# Side-chain swaps in a minibinder against 5-formyltetrahydrofolate cyclo-ligase

A lone arginine, projecting from a helix, supplied the only positively charged side chain at the binding site on 5-formyltetrahydrofolate cyclo-ligase from Actinomycetes. A 68-residue minibinder was varied against this site. All structures and binding outcomes described here were computed, and none was measured.

Target sequence: MAPAHPPAHPPAPAPGPSPAKVALRDQVLTARNRLTPAEVGAHARALAEHVLAAPEVRRAATVAAYVSVGTEPGTGLLLDALLAAGRRVVLPVLLPDGDLDWAVHTGAPGGLAPARRGLLEPTSERLGVDAVATADVVLVPGLAVSATGLRMGRGGGSYDRALGRVPLGTLTCVLLYDEETDRAVPVEPHDRPVTAAATPAGLRRFAPTGPGGPGR

Starting binder: MTAEERLYRLFEEAEEDPDRLPELTEEILAFIEEDGLETAFEGYEPAALNGEAYLLYKMVFEEYEARR

Predicted structure:
């Protein structure tokens, strides 16, 4: 970046993802596809245990979470446990422009329905894109995270927008498999780091370097 | 075919055709009615389910609880 540069450059054509990002994404997805159902199940149980044990989650009134799809680490057990513990859970609704709206996960019959791109979405009243800012804990999907909390998603940018609304100091936690941490995630201008990552091995908090340290 | 194999097949069908979720729910409920809940799910790992298979699992248990 050239700091002395005048007002914004003429926009270059939007290039595709960098070769490093494509390679990392392909590597992660290939490894995920090798997991057996027994391994996926064991990982989902361990991940739920670590997340539920976190003090931030135990004291949370509202948790923003998501329903896992495809080869993602499973969230079903975690969602069920959050509701059983009396937490208010909000889940995303993908909007046509790629942003995320939110709605309450009631756990009631008919409360989830299939949606576009193989997603499951809550059927309750939409709360608005800013609703994620009210959550005490935000759980997000991803493919990798760096040693400093830079998260790599699938490339749609939806969670980067949502994370941009979340106040500093809120626990934001990406859910990953063990090998997906400490990766060389390419830095992008709009990326908002997460404050934690949870894997089957445990929950790790990234060290803050300024105001907004741990806790509420 | 074992109960585990039959359930995994039906869950795969849910991933392939989500429009069949109500029909698949009734198929699994019929299996539970015939064999009993514990037998119908013996050997099965529900924590491995994502996407439409997870939704089918939830629909079955929601309806099972509603019928009790």
């Amino acid at each position: 970046m050239a700091p002395a540069h005048p007002p914004a450059h003429p926009p270059a054509p939007a290039p595709g993802p960098s070769p490093a990002k494509v390679a990392l994404r392909d590597q992660v997805l290939t490894a995920r596809n090798r997991l057996t159902p027994a391994e996926v199940g064991a990982h989902a149980r361990a991940l739920a245990e670590h997340v539920l044990a976190a003090p931030e989650v135990r004291r949370a009134a509202t948790v923003a979470a998501y329903v896992s799809v495809g080869t993602e680490p499973g969230t079903g057990l975690l969602l069920d446990a959050l509701l059983a513990a009396g937490r208010r859970v909000v889940l995303p609704v993908l909007l046509p422009d790629g942003d995320l709206d939110w709605a309450v996960h009631t756990g009631a019959p008919g409360g989830l329905a299939p949606a576009r791109r193989g997603l499951l979405e809550p059927t309750s009243e939409r709360l608005g894109v800013d609703a994620v800012a009210t959550a005490d804990v935000v759980l997000v999907p991803g493919l990798a995270v760096s040693a400093t909390g830079l998260r790599m998603g699938r490339g749609g940018g939806s969670y980067d927008r949502a994370l941009g609304r979340v106040p500093l100091g809120t626990l934001t936690c990406v859910l990953l498999y063990d090998e997906e941490t400490d990766r060389a995630v390419p830095v992008e201008p709009h990326d908002r780091p997460v404050t934690a990552a949870a894997t089957p091995a445990g929950l790790r908090r990234f060290a803050p370097t300024g105001p907004g340290g741990p806790g509420r | 075919m074992t109960a585990e194999e039959r359930l995994y097949r039906l869950f795969e069908e849910a991933e392939e055709d989500p429009d069949r979720l109500p029909e698949l729910t009734e198929e699994i409920l019929a299996f539970i009615e015939e064999d009993g809940l514990e037998t119908a799910f013996e050997g099965y790992e529900p924590a491995a389910l994502n996407g439409e298979a997870y939704l089918l699992y939830k629909m079955v248990f929601e309806e099972y609880e509603a019928r009790r």

## 1. p.Asn50Leu

Binder loop residue Asn50 hydrogen-bonded to target Ser68 and the backbone of Gly70 and Glu72, and lay against Val69. If tested, p.Asn50Leu was expected to finish far behind the starting design. The mutant had no reliable placement, probably because leucine, though similar in size, cannot make side-chain hydrogen bonds.

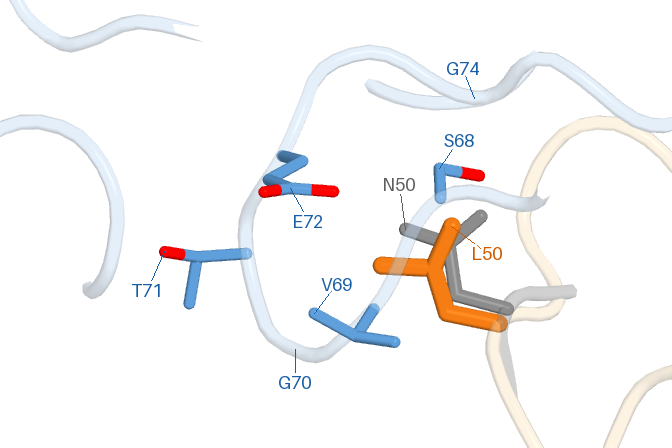
Swap p.Asn50Leu, with the old side chain gray, the new one orange, and target residues including Ser68, Gly70 and Glu72 blue. Each close-up shows one of several predicted models, with close polar atoms joined by dashes; the text goes by what most predictions agree on, which may be fewer bonds.

## 2. p.Ala47Val + p.Asn50Ile + p.Glu62Asn

Asn50 was replaced along with binder Ala47, which touched target Gly41, Arg45 and Leu77, and binder Glu62, which met target Pro109. Predicted binding dropped steeply, and no dependable complex emerged. Losing the Asn50 amide may have sufficed, although the swaps were not separated.

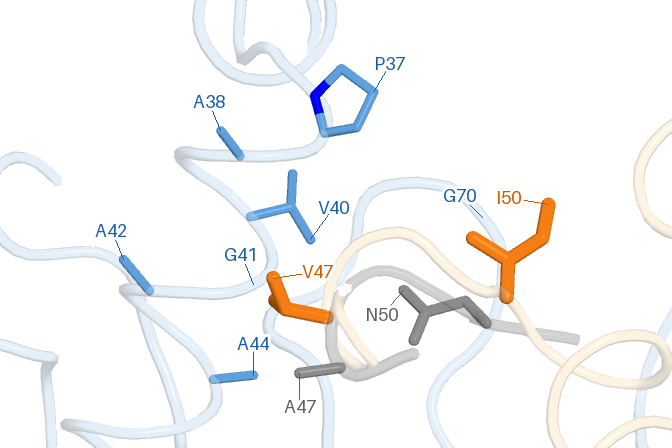
Swaps p.Asn50Ile + p.Ala47Val, overlaid on the earlier pose near target Val40, Gly41 and Gly70.

## 3. p.Asn50Gly

This mutant removed the binder side chain that reached the target's Ser68 loop. As a result, modelled affinity decreased sharply, and docking was uncertain. Because glycine adds no bulk, missing hydrogen bonds explained the losses at position 50 better than crowding did.

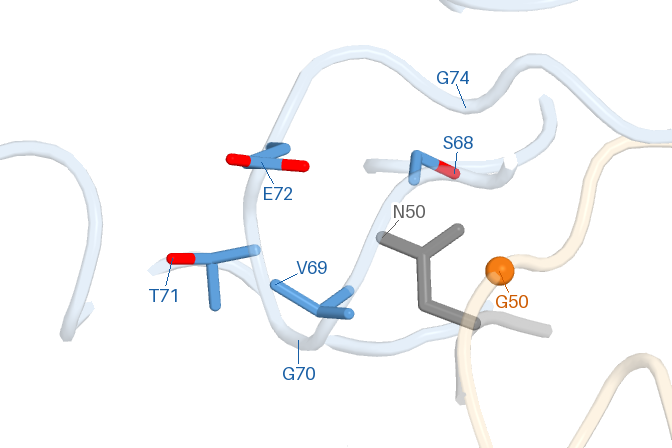
Swap p.Asn50Gly beside target Ser68, Gly70 and Glu72.

## 4. p.Glu12Ala + p.Ala48Gly + p.Glu65Arg

Binder loop residue Ala48 rested on target Pro37 and Val40, while the binder's helical Glu12 and Glu65 made no lasting target contact. The mutant was expected to come out ahead of the start and became the best design so far.

Gly48 only grazed target Val40, Gly41 and Ala44. Binder Glu4 gained a salt bridge to target Arg45, and binder Glu45 left target Gly41. A more flexible loop or reduced negative charge may have helped, but no swap could be credited individually.

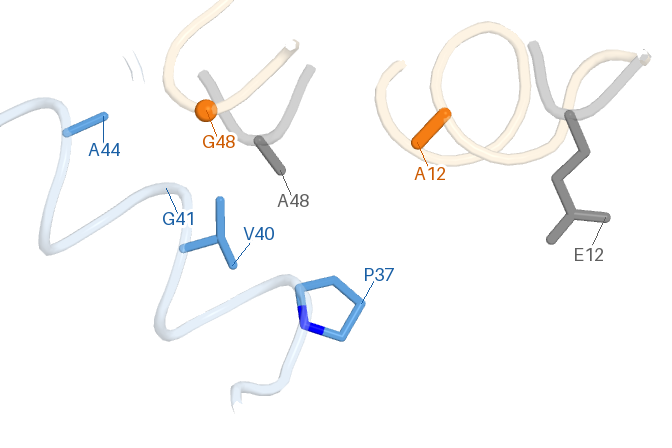
Swaps p.Ala48Gly + p.Glu12Ala with target Pro37, Val40, Gly41 and Ala44.

## 5. p.Glu4Ala + p.Gly48Arg + p.Leu55Glu

Binder Glu4 paired with target Arg45, Gly48 skimmed the same target helix, and Leu55 in helix 4 covered target Leu112, Pro114 and Leu120. Given these swaps, computed binding fell far below the best design so far. No credible arrangement remained, plausibly because charge entered a hydrophobic patch and bulk entered a close-fitting loop.

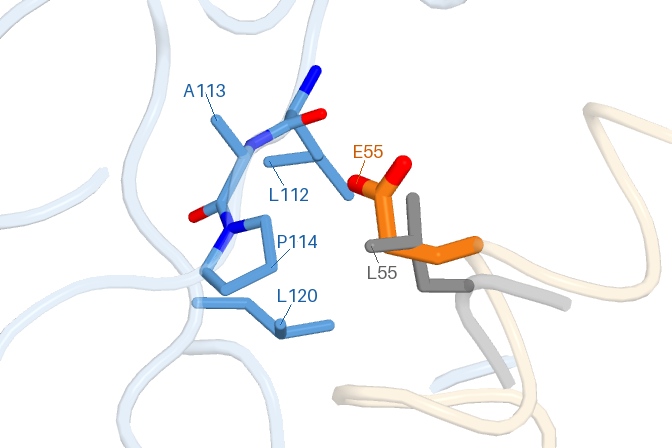
Swap p.Leu55Glu, overlaid on the earlier pose near target Leu112, Pro114 and Leu120.

## 6. p.Glu4His

Only Glu4, the partner of target Arg45 in binder helix 1, was changed. Predicted affinity decreased greatly as a result, and the binder could not be placed reliably. The contacts did not fully explain this, since the starting design had docked without that salt bridge.

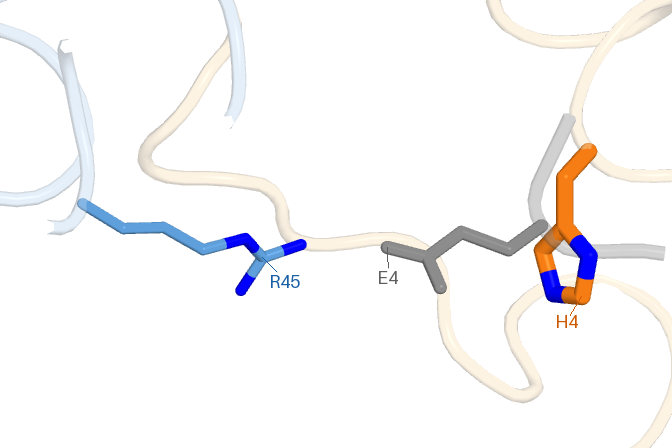
Swap p.Glu4His, overlaid on the earlier pose beside target Arg45.

## 7. p.Tyr8Trp + p.Asn50Arg + p.Leu55Gly

Binder Tyr8 touched target Pro37, Asn50 held the target's Ser68 loop, and Leu55 covered its hydrophobic patch. In a test, this mutant was expected to trail the best design so far by a wide margin. Its position was unresolved, probably reflecting the joint loss of hydrogen bonding and nonpolar packing.

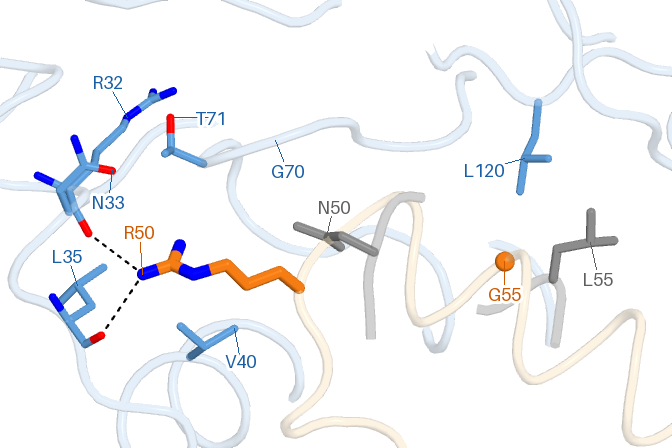
Swaps p.Asn50Arg + p.Leu55Gly with target Val40, Gly70, Thr71 and Leu120.

## 8. p.Asp35Asn + p.Glu45Leu + p.Tyr64Phe

Binder loop residue Glu45 formed a salt bridge with target Arg45, whereas binder Asp35 and Tyr64 had no persistent target partner. Modelled binding dropped with these swaps.

None of the new residues engaged the target steadily. Binder Tyr44 met target Arg45, but binder Glu4 and Ala47 lost it, and binder Pro18 left target Pro114. Removing the charge pair was a likely, though unisolated, cause.

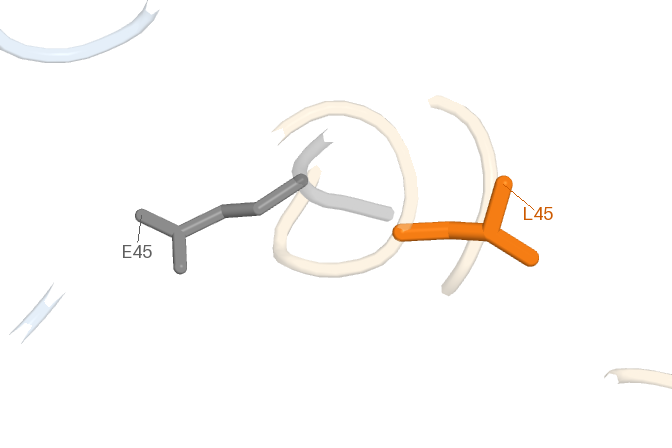
Swap p.Glu45Leu, with the old binder overlaid on the new pose and no target residue near enough to draw.

## 9. p.Gly48Ser + p.Asn50Leu + p.Tyr54His

Tyr54 in binder helix 4 hydrogen-bonded to target Asp80 and lay against Val67, Gly76 and Leu112. It changed together with binder Gly48, near target Val40, and Asn50, on the target's Ser68 loop. Computed affinity consequently decreased steeply, with no convincing complex. The p.Asn50Leu swap had already caused a large loss alone, so the others' effects were unclear.

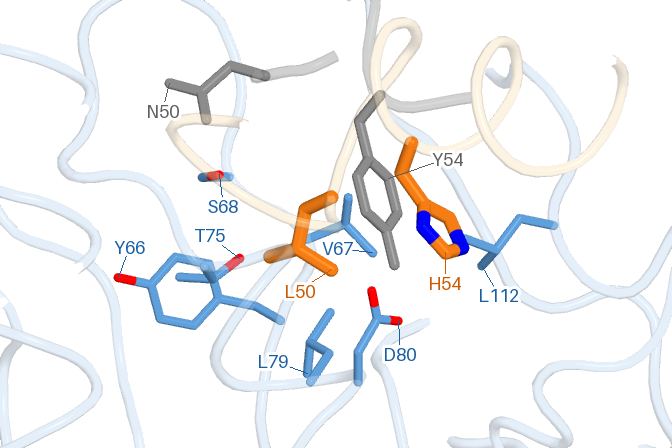
Swaps p.Tyr54His + p.Asn50Leu, overlaid on the earlier pose near target Val67, Ser68 and Asp80.

## 10. p.Tyr54Gln

Binder Tyr54, the partner of target Asp80, was replaced alone. The mutant was predicted to come out far behind the best design so far, and it lacked a trustworthy docking. Glutamine can donate hydrogen bonds but probably lacked the ring's reach and packing surface.

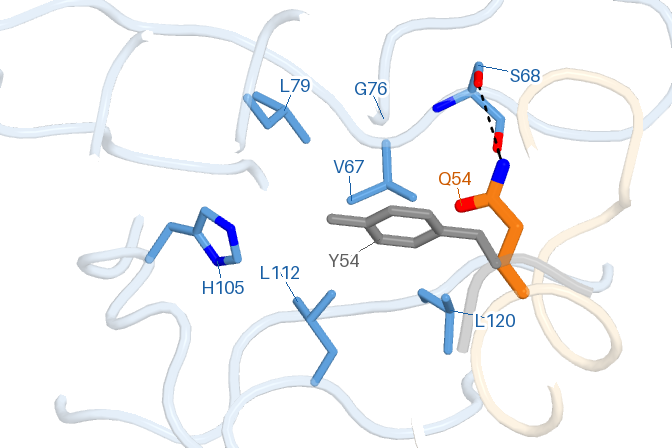
Swap p.Tyr54Gln among target Val67, Gly76 and Leu112.

## 11. p.Ala47Ser

Binder loop residue Ala47 sat against target Gly41 and Arg45. Given serine there, predicted binding dropped.

Ser47 hydrogen-bonded to target Arg45 and the Gly41 backbone and touched Leu77. However, binder Glu4 lost its salt bridge, and binder Tyr54 left target Val67. The hydroxyl may have competed with Glu4 for the arginine.

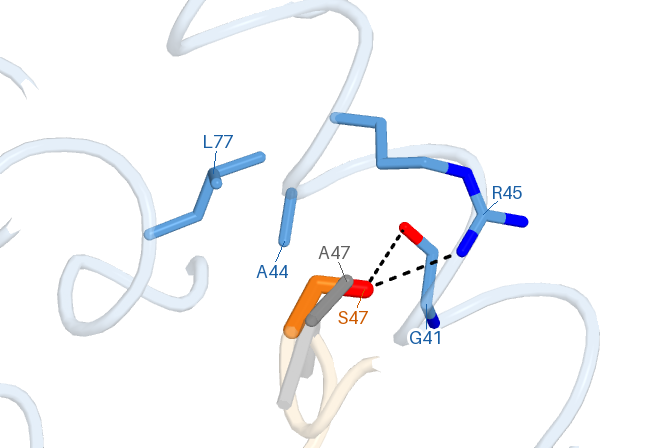
Swap p.Ala47Ser beside target Gly41, Ala44, Arg45 and Leu77.

## 12. p.Asn50Phe + p.Tyr54Phe + p.Leu55Val

These binder positions engaged the target's Ser68 loop, Asp80 and hydrophobic patch, respectively. As a result of the swaps, modelled affinity decreased drastically. No binding mode was well defined, probably because neither phenylalanine could restore the lost hydrogen bonds and valine had less reach than leucine.

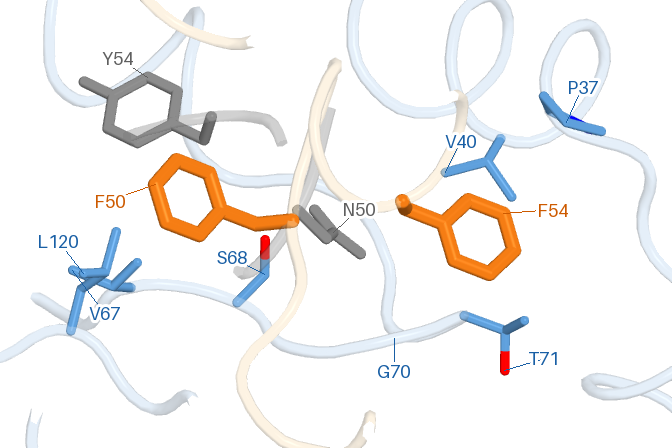
Swaps p.Asn50Phe + p.Tyr54Phe with target Val67, Ser68 and Gly70.

## 13. p.Glu52Pro

Glu52, at the start of binder helix 4, had no stable target contact. If tested, p.Glu52Pro was expected to come out ahead, and it was carried forward into the best design so far.

Pro52 only brushed target Gly118 and Leu120. Binder Leu21, Tyr54 and Leu55 gained contact with target Pro114, Ala108 and Pro109, respectively, while binder Glu4 and Ala47 lost target Arg45. Proline suits the first turn of a helix and may have steadied this one in a favorable orientation.

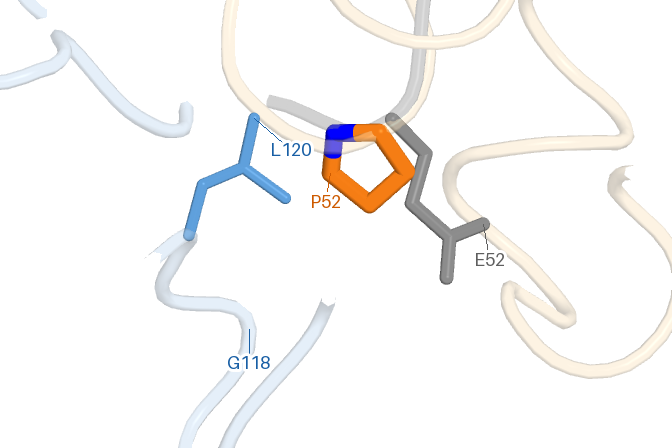
Swap p.Glu52Pro near target Gly118 and Leu120.

## 14. p.Tyr54Asp + p.Leu55Val + p.Met59Ile

On binder helix 4, Tyr54 bonded to target Asp80, Leu55 covered the hydrophobic patch, and Met59 touched target Pro109. Computed binding plunged with these swaps, leaving no reliable complex. Repulsion between binder Asp54 and target Asp80 was a plausible cause, and the two β-branched residues may also have weakened the helix.

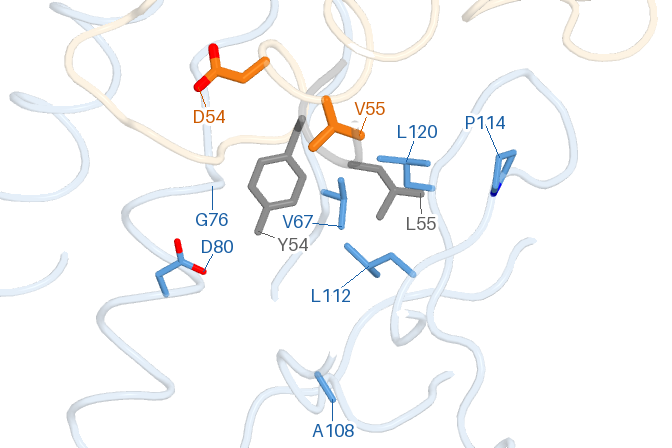
Swaps p.Leu55Val + p.Tyr54Asp with target Asp80, Leu112, Pro114 and Leu120.

## 15. p.Glu45Tyr + p.Gly51Met + p.Pro52Val

In the binder, Glu45 paired with target Arg45, Gly51 shared a backbone hydrogen bond with target Ser68, and Pro52 grazed target Gly118 and Leu120. Following the swaps, predicted affinity decreased sharply, and placement became uncertain. Methionine may have blocked the close backbone approach, although the salt bridge and proline were also removed.

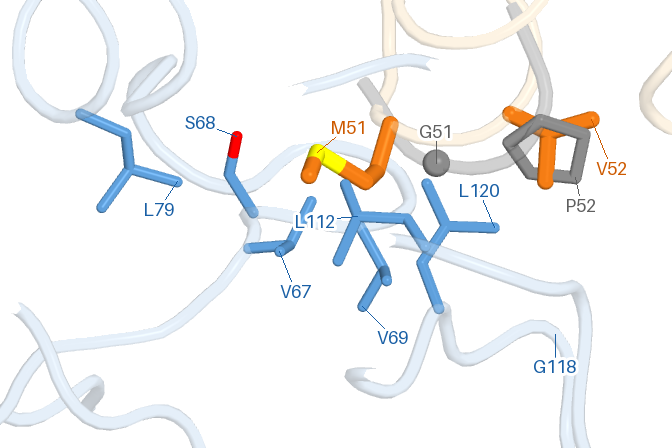
Swaps p.Gly51Met + p.Pro52Val, overlaid on the earlier pose near target Ser68, Gly118 and Leu120.

## 16. p.Ala47Ser

With Pro52 present, binder Ala47 touched only target Gly41. The serine mutant was expected to finish ahead and became the best design so far.

Ser47 retained target Gly41 and both touched and hydrogen-bonded to Arg45. The same swap had cost the Glu4 salt bridge in mutant 11. Here that bridge was already absent, so the hydroxyl may have added an interaction without displacing another.

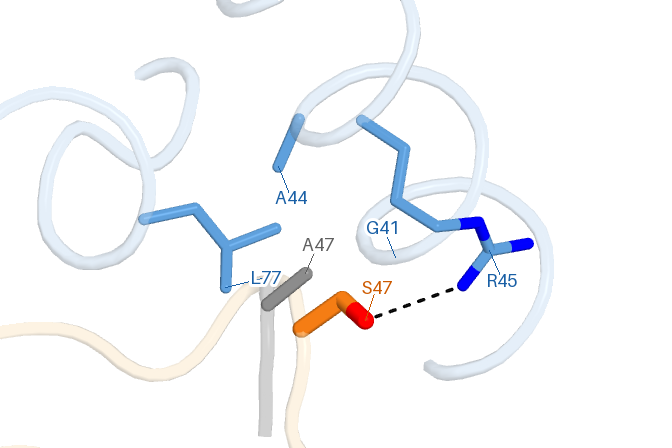
Swap p.Ala47Ser with target Gly41, Ala44, Arg45 and Leu77.

## 17. p.Ser47Leu + p.Asn50His + p.Lys58Asn

Binder Ser47 bonded to target Arg45 and Asn50 to the target's Ser68 loop. Binder Lys58 formed a salt bridge with target Asp80 and lay along Ala108 and Pro109. Given these swaps, modelled binding dropped steeply. No credible docking survived, probably because polar contacts were disturbed across the site.

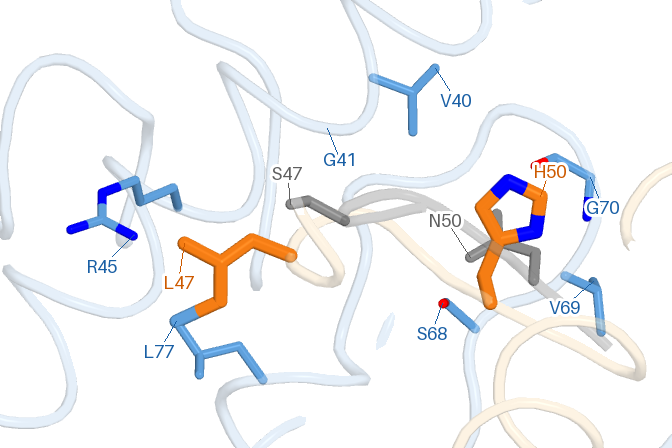
Swaps p.Asn50His + p.Ser47Leu near target Gly41, Arg45, Ser68 and Gly70.

## 18. p.Tyr54Arg

Binder Tyr54 rested on target Gly76 and Ala108 and hydrogen-bonded to Asp80. As a result of p.Tyr54Arg, predicted affinity decreased.

Arg54 kept target Gly76 and formed a salt bridge with Asp80, and binder Pro52 settled against target Leu120. However, binder Leu55 lost target Pro109 and Pro114, and binder Lys58 lost target Ala108. Complementary charge apparently preserved docking without replacing the packing that the ring had supported.

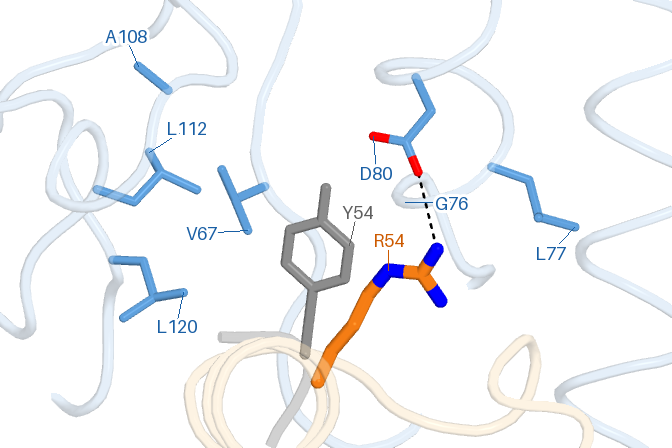
Swap p.Tyr54Arg among target Gly76, Asp80 and Ala108.

## The final design and what the target favored

Mutant 16 was the overall best, carrying p.Glu12Ala + p.Ala47Ser + p.Ala48Gly + p.Glu52Pro + p.Glu65Arg. Its interface was modelled with confidence, and its predicted binding far exceeded that of the start.

Final binder: MTAEERLYRLFAEAEEDPDRLPELTEEILAFIEEDGLETAFEGYEPSGLNGPAYLLYKMVFEEYRARR

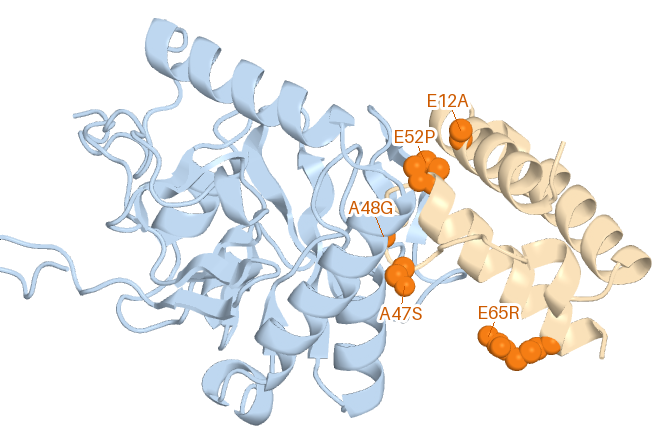
The whole final complex, with the target pale blue, the binder pale orange, and side chains differing from the start as orange spheres.

The predictions favored binder Asn50 for hydrogen bonding to the target's Ser68 loop, and Tyr54 for combining ring packing with a hydroxyl directed at target Asp80. Every mutant altering either fared worse. They also favored keeping binder Gly51 close to target Ser68, nonpolar Leu55 on the hydrophobic patch, acidic Glu45 beside target Arg45, and basic Lys58 beside target Asp80, although these positions were changed only in combinations.

Predicted gains came from around these anchors: proline at binder position 52, serine at 47 once that proline was present, and the set of swaps that included glycine at 48. The predictions argued against histidine at binder position 4 and, less directly, against bulk at 47, 48 or 51 and a charged or shortened side chain at 55.